Engineer: The target is a PqqD family protein from Sphingomicrobium: MAKAPLNLTPDTRIRQNQAVPTGRVDGELMALDPKAGEVFGLDPIATIVWDRIGSGTTIAALVEAITQSHDVAPDQCLADILPFLEQAVAAGLVVVEP

The starting binder is this nanobody: QVQLVESGGGSAQPGGSLRLSCAVSGSIDSVDAVGWFRQAPGKQRELVARIYASGDSTNYADSVKGRFTISRDNGWNTVYLQSNSLKPEDSAVYYCNVRLYDPALHIFRGYWGQGTQVTVSS

Structure prediction before any mutation:
């Protein structure tokens, strides 16, 4: 079964996948996918992004929250975090909501 | 995308030595660290030794310091654990772990081998 292309836009709603076991080592988030045998680590930037996703947000709201606390333009912020968001959804760490 | 094969395990007498090898293949351009972990029956998996890409710095569990040495070849294709002065408490399945880092994606990915048994007689 082929995966559908992932198309994240500012209006897309996302949330943390609460079913994934997580923990922190030296302030960096670690997540386990026991079926795939992979352990995902998030660097400091990705950890901030993941924490701000929480139980749900649009990508636009996520970018707004980050740019209020960091000196970065919204378009640049989106470009910086979008590759991580796409990977996190593909890995099942982040869930896209209707 | 990354495959790991451990070898070099087996039986040893107390005070003996074994050299474990981890053959690493696949997409290894972004290795951040390679380490050895071990798990004895009924115990949690624990770090034994790790070597980092940054300056080949190393980290050892207190229980093996001065007895075990981690090293690698020039290309990260083989990582070794020289295990000297072996004790019965070193008996465990030893696993190799490769950690890759993608700074553009802001993630670390870990891959595990299937393990090699080390048994030190009492």
């Amino acid at each position: 079964m082929a995966k559908a292309p992932l198309n994240l836009t500012p209006d897309t709603r996302i949330r943390q996948n609460q079913a994934v076991p997580t923990g922190r080592v030296d302030g960096e988030l670690m997540a386990l996918d026991p079926k795939a045998g992979e352990v995902f680590g998030l660097d400091p930037i990705a950890t901030i992004v993941w924490d701000r996703i929480g139980s749900g947000t649009t990508i636009a709201a996520l970018v707004e929250a980050i740019t209020q606390s960091h000196d970065v333009a919204p378009d640049q912020c989106l470009a910086d975090i979008l590759p991580f968001l796409e990977q996190a959804v593909a890995a099942g760490l982040v869930v896209v909501e209707p | 995308q990354v495959q790991l094969v451990e070898s070099g395990g087996g039986s040893a007498q107390p005070g003996g030595s074994l050299r474990l090898s981890c053959a690493v293949s696949g997409s290894i351009d972004s290795v951040d660290a390679v380490g050895w972990f071990r798990q004895a029956p009924g115990k949690q998996r624990e770090l034994v030794a790790r070597i980092y890409a940054s300056g080949d710095s190393t980290n050892y569990a207190d229980s093996v310091k001065g007895r075990f040495t981690i090293s690698r070849d020039n290309g990260w294709n083989t990582v070794y654990l020289q295990s000297n002065s072996l004790k019965p408490e070193d008996s465990a399945v030893y696993y190799c772990n490769v950690r890759l880092y993608d700074p553009a994606l802001h993630i670390f990915r870990g891959y595990w081998g299937q393990g090699t048994q080390v048994t030190v007689s009492s």

How does it sit?

Analyst: All structures and binding effects here are computed, not measured. Numbering runs sequentially along each chain, with no antibody scheme. The binder's CDR3 loop lies along a target strand, where its H106, F108 and G110 form backbone hydrogen bonds with target D43, G41 and V39. Binder Y101 and H106 also hydrogen-bond to target D43, I107 rests against target F40 and F84, and R109 forms a salt bridge with target E38.

Engineer: Each step changes the best binder so far, the parent. What does I107→N do?

Analyst: It is expected to hurt. Isoleucine covers target F40 and F84, and with asparagine no reliable pose emerges. A polar amide probably suits those aromatic rings poorly.

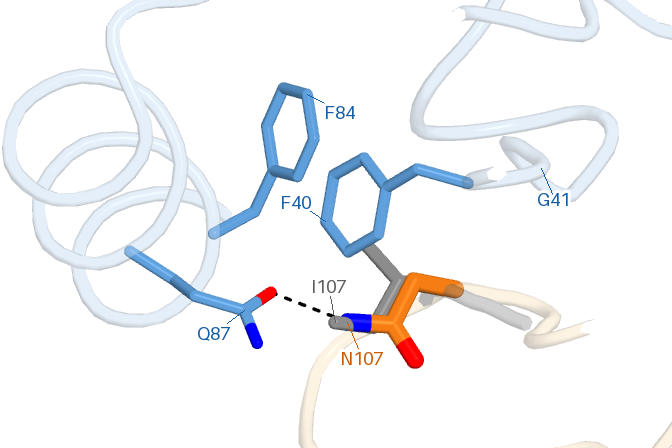
I107→N by target F40 and F84, with the old side chain gray, the new one orange and target residues blue. The close-ups each come from a single predicted structure, whose polar contacts are dashed; the text goes by what most predictions agree on, which may be fewer bonds.

Engineer: And Y101→R/Y111→G?

Analyst: The modelled interface deteriorates. In the parent, Y101 bonds to target D43 and Y111 grazes target E38. Arginine could in principle pair with aspartate, but the variant's placement is uncertain, and neither change can be blamed alone.

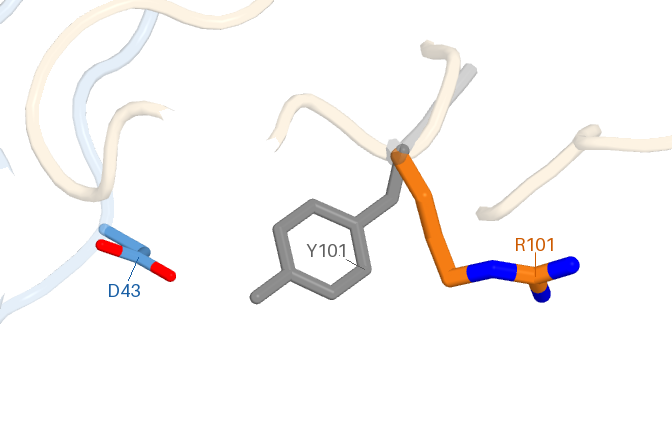
Y101→R near target D43, with the variant laid onto the parent's pose.

Engineer: What about Y101→F/I107→L?

Analyst: This pair is expected to hurt, and it has no dependable pose. Phenylalanine lacks a hydroxyl to offer target D43, while leucine presents a different shape to target F40 and F84. Either could matter.

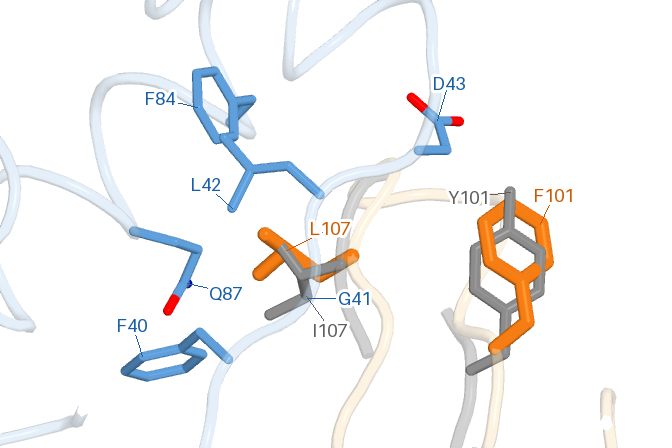
Y101→F/I107→L beside target F40, D43 and F84.

Engineer: How does G110→H fare?

Analyst: The modelled interface improves greatly, making this the parent. Glycine offers only a backbone bond to target V39, whereas histidine hydrogen-bonds to target E28 and leans on target M30. Elsewhere, binder R99 gains a salt bridge to E28, and framework F37 and L47 meet target V25 and D26. The ring seems to help draw this further patch into the interface.

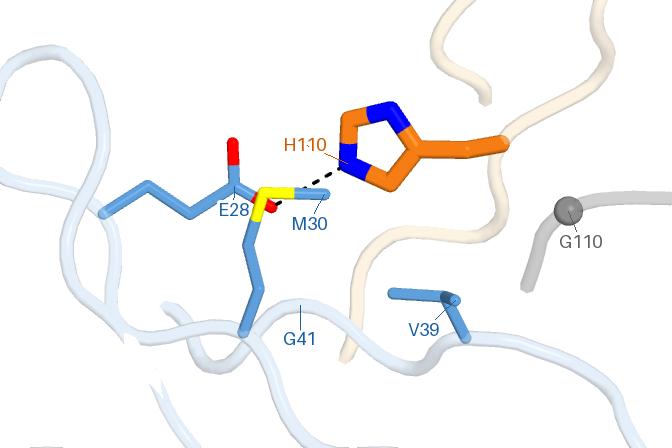
G110→H among target E28, M30 and V39.

Engineer: Then R109→S/H110→L?

Analyst: That is expected to hurt badly. Position 109 makes little contact in this parent or the variant. Leucine touches target M30 and V39 but cannot hydrogen-bond to target E28, and the new contacts of binder F37, L47 and R99 vanish. Losing histidine is the likelier cause, though it is not isolated.

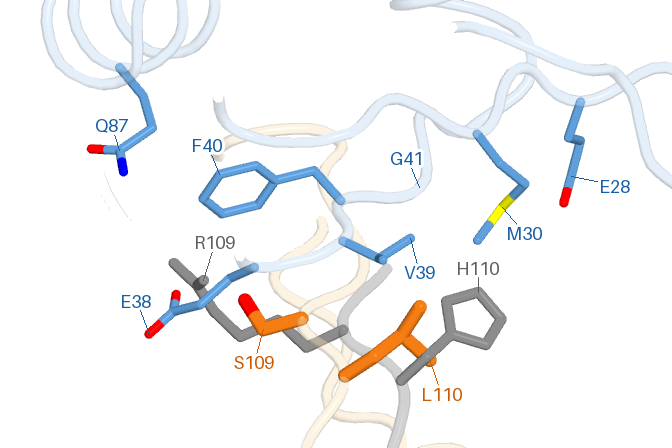
R109→S/H110→L with target E28, M30, V39 and F40.

Engineer: What happens with Y52→W/Y101→S/I107→K/H110→S?

Analyst: The modelled interface deteriorates sharply, with no trustworthy pose. The replaced side chains include hydrogen-bond partners of target D26, D43 and E28, and lysine brings a charge where isoleucine meets target F40 and F84. These effects cannot be separated.

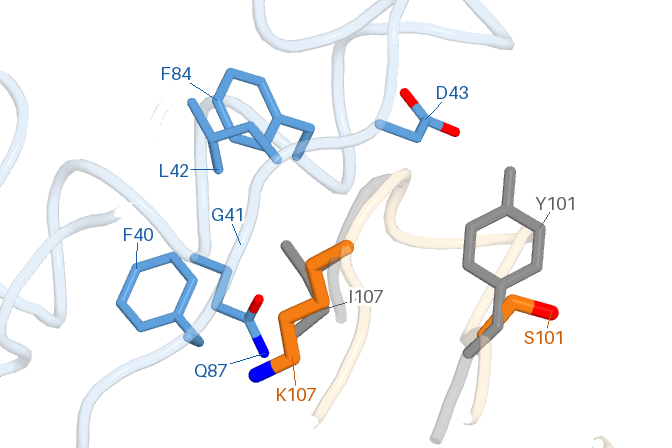
Y101→S/I107→K near target F40, D43 and F84.

Engineer: And Y52→E/R99→Q/L105→W/I107→V?

Analyst: Together they are expected to hurt a great deal. Tryptophan trades leucine's contact with target P83 for target F40, F84, Q87 and A88, but the shorter valine hardly reaches the surface. Binder 52 loses its bond to target D26, binder 99 loses its bridge to target E28, and the framework contacts go. The added bulk apparently cannot compensate.

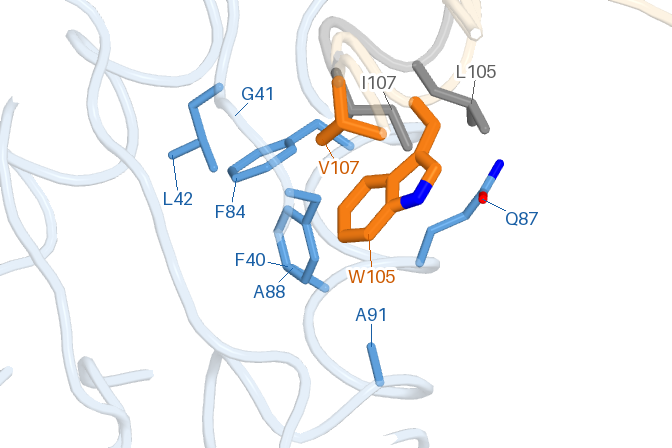
L105→W/I107→V beside target F40, F84, Q87 and A88.

Engineer: What comes of I28→L/L105→T/F108→Y/R109→T?

Analyst: This step is expected to help, and all four changes carry forward. Binder 105 shifts from target P83 to Q87, and Y108 keeps phenylalanine's contacts with target E28 and G41 through D43. Binder 28 has no stable contact, and 109 stays marginal. Meanwhile I107 gains target Q87, and H110 adds packing and a backbone bond with target V39, although H106 loses a bond to target D80's backbone. Better seating along the strand may explain it, but no single change earns the credit.

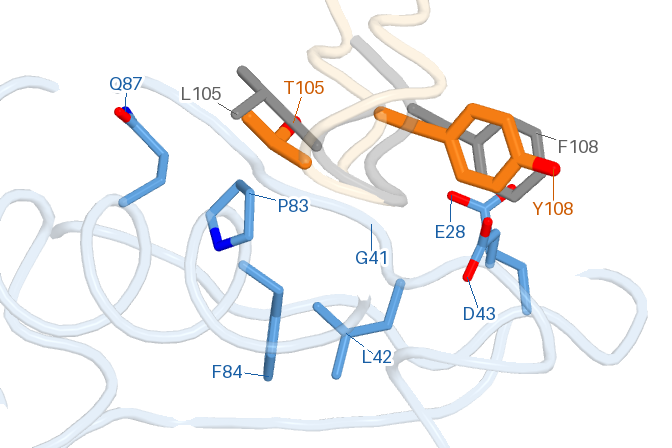
L105→T/F108→Y with target E28, G41, D43, P83 and Q87.

Engineer: How about H106→Y/I107→L/Y108→F/Y111→K?

Analyst: Here the modelled interface deteriorates. Y106 keeps the backbone pairing with target D43 and reaches target D80's backbone, but lacks histidine's additional D43 bond. L107 exchanges target F40 for L42, F108 keeps the same partners, and K111 loses a faint touch on target E38. Binder H110 also lets go of target V39, so the cost may be spread along the loop.

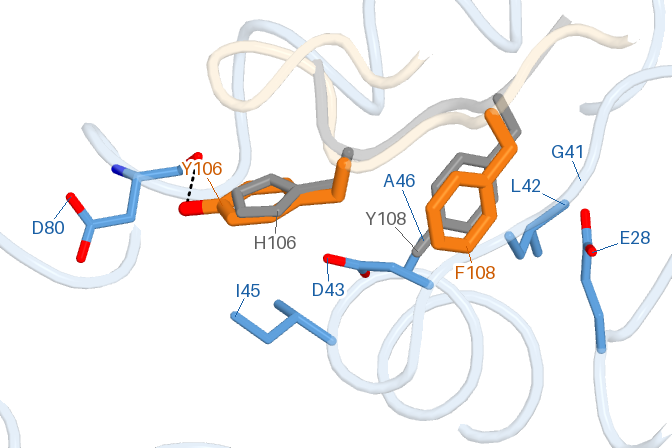
H106→Y/Y108→F around target G41, D43, I45 and D80.

Engineer: And A104→R/T105→I/Y108→F/H110→L?

Analyst: Those are expected to hurt severely. R104, like alanine, only skims the target, and I105 adds target P83. However, binder 108 and 110 both lose target E28, and the framework contacts disappear. L110 retains the backbone bond to target V39, suggesting that strand pairing alone is insufficient.

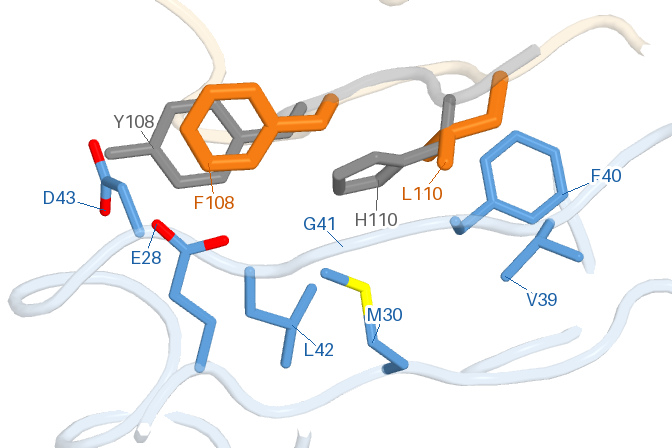
Y108→F/H110→L by target E28, M30, V39 and G41.

Engineer: What does H106→V do?

Analyst: The modelled interface deteriorates greatly. Histidine bonds to target D43 and lies against target I45 and A46, while the valine variant cannot be placed reliably. Its short, branched side chain cannot hydrogen-bond and probably fits this spot poorly.

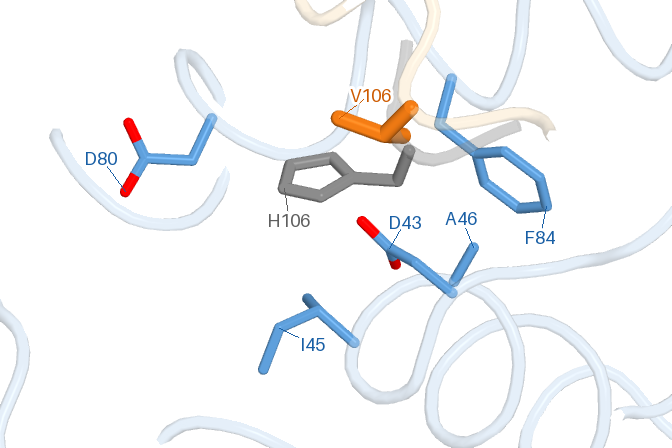
H106→V next to target D43, I45 and A46.

Engineer: What about R99→L/I107→A/Y108→Q/H110→N?

Analyst: The set is expected to hurt heavily, and its pose is unresolved. It removes the charge facing target E28, most of the side chain covering target F40 and F84, and two rings along the strand. Any of these could contribute.

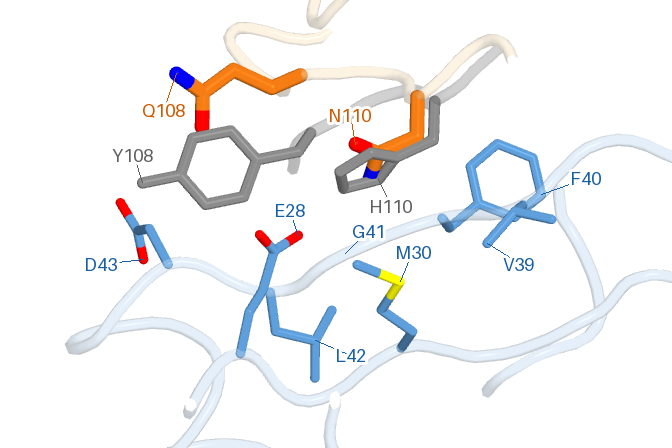
Y108→Q/H110→N near target E28, M30 and G41, with the variant laid onto the parent's pose.

Engineer: And Y101→K?

Analyst: With that change the modelled interface deteriorates steeply. Tyrosine both packs against and bonds to target D43, whereas lysine finds no lasting contact. Opposite charge on a flexible chain seems a poor substitute for a hydroxyl held on a ring.

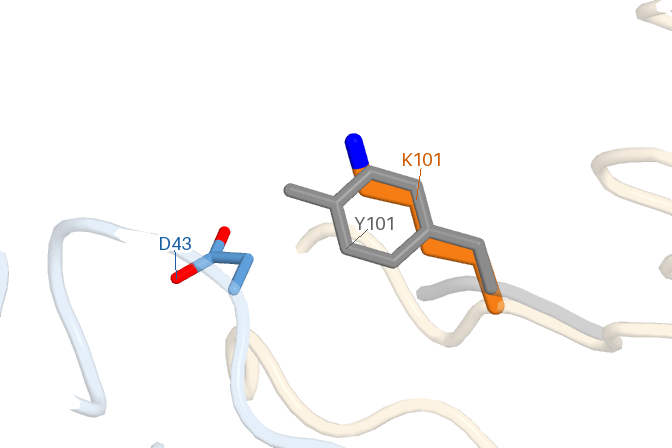
Y101→K beside target D43.

Engineer: How does V31→L/A104→R fare?

Analyst: The modelled interface improves, and this becomes the parent. Arginine settles against target P83, which alanine only brushes, and binder R50 gains a salt bridge to target D26. Binder 31 has no stable contact either way, though it could act indirectly. A104→R also appears in an earlier losing step, so any benefit may depend on its neighbours.

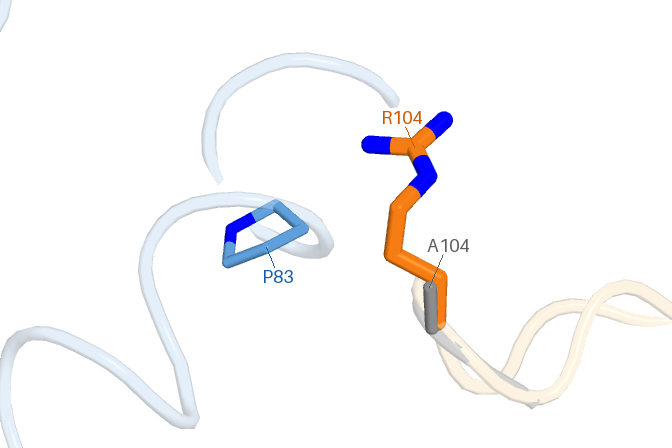
A104→R beside target P83.

Engineer: What follows from R99→K/H110→N?

Analyst: They are expected to hurt greatly. Lysine preserves the bridge to target E28, and asparagine still contacts target M30 and V39, but histidine's E28 bond is gone. That loss is a plausible cause, although lysine may contribute.

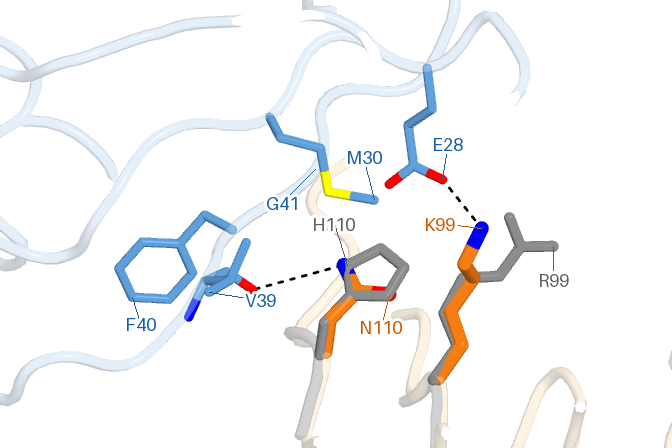
R99→K/H110→N with target E28, M30 and V39.

Engineer: And Y101→M/Y108→S?

Analyst: The modelled interface deteriorates by a wide margin. Methionine loses target D43. Serine hydrogen-bonds to target E28 and G41 but gives up the ring's packing, and binder I107 picks up target A88. The new contacts apparently cannot replace the two tyrosines.

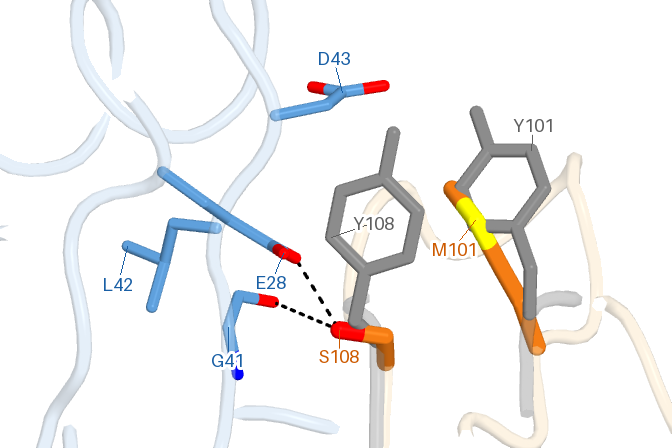
Y101→M/Y108→S near target E28, G41 and D43.

Engineer: Which design comes out best?

Analyst: The one carrying I28→L/V31→L/A104→R/L105→T/F108→Y/R109→T/G110→H. Its interface is confidently modelled and improves greatly on the start: QVQLVESGGGSAQPGGSLRLSCAVSGSLDSLDAVGWFRQAPGKQRELVARIYASGDSTNYADSVKGRFTISRDNGWNTVYLQSNSLKPEDSAVYYCNVRLYDPRTHIYTHYWGQGTQVTVSS

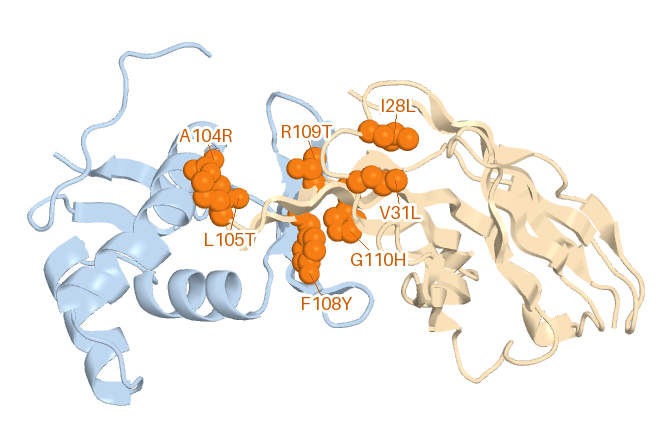
The final complex, with the target pale blue, the binder pale orange and side chains that differ from the start as orange spheres.

Engineer: So what does this target want from a binder?

Analyst: The predictions favor a CDR3 whose backbone pairs with target V39, G41 and D43, with rings that combine packing and hydrogen bonding: binder Y101 and H106 at target D43, and H110 at target E28 and M30. They favor isoleucine at binder 107 against target F40 and F84 and, less certainly, an aromatic at 108. Binder R99 and R50 complement target E28 and D26, while framework F37 and L47 widen the contact. Binder 104, 105 and 109 appear more adaptable.

The changes to avoid are a polar side chain at 107, a flexible chain in place of Y101, and loss of either histidine. Neither matching charge nor added hydrophobic bulk appears to be enough on its own.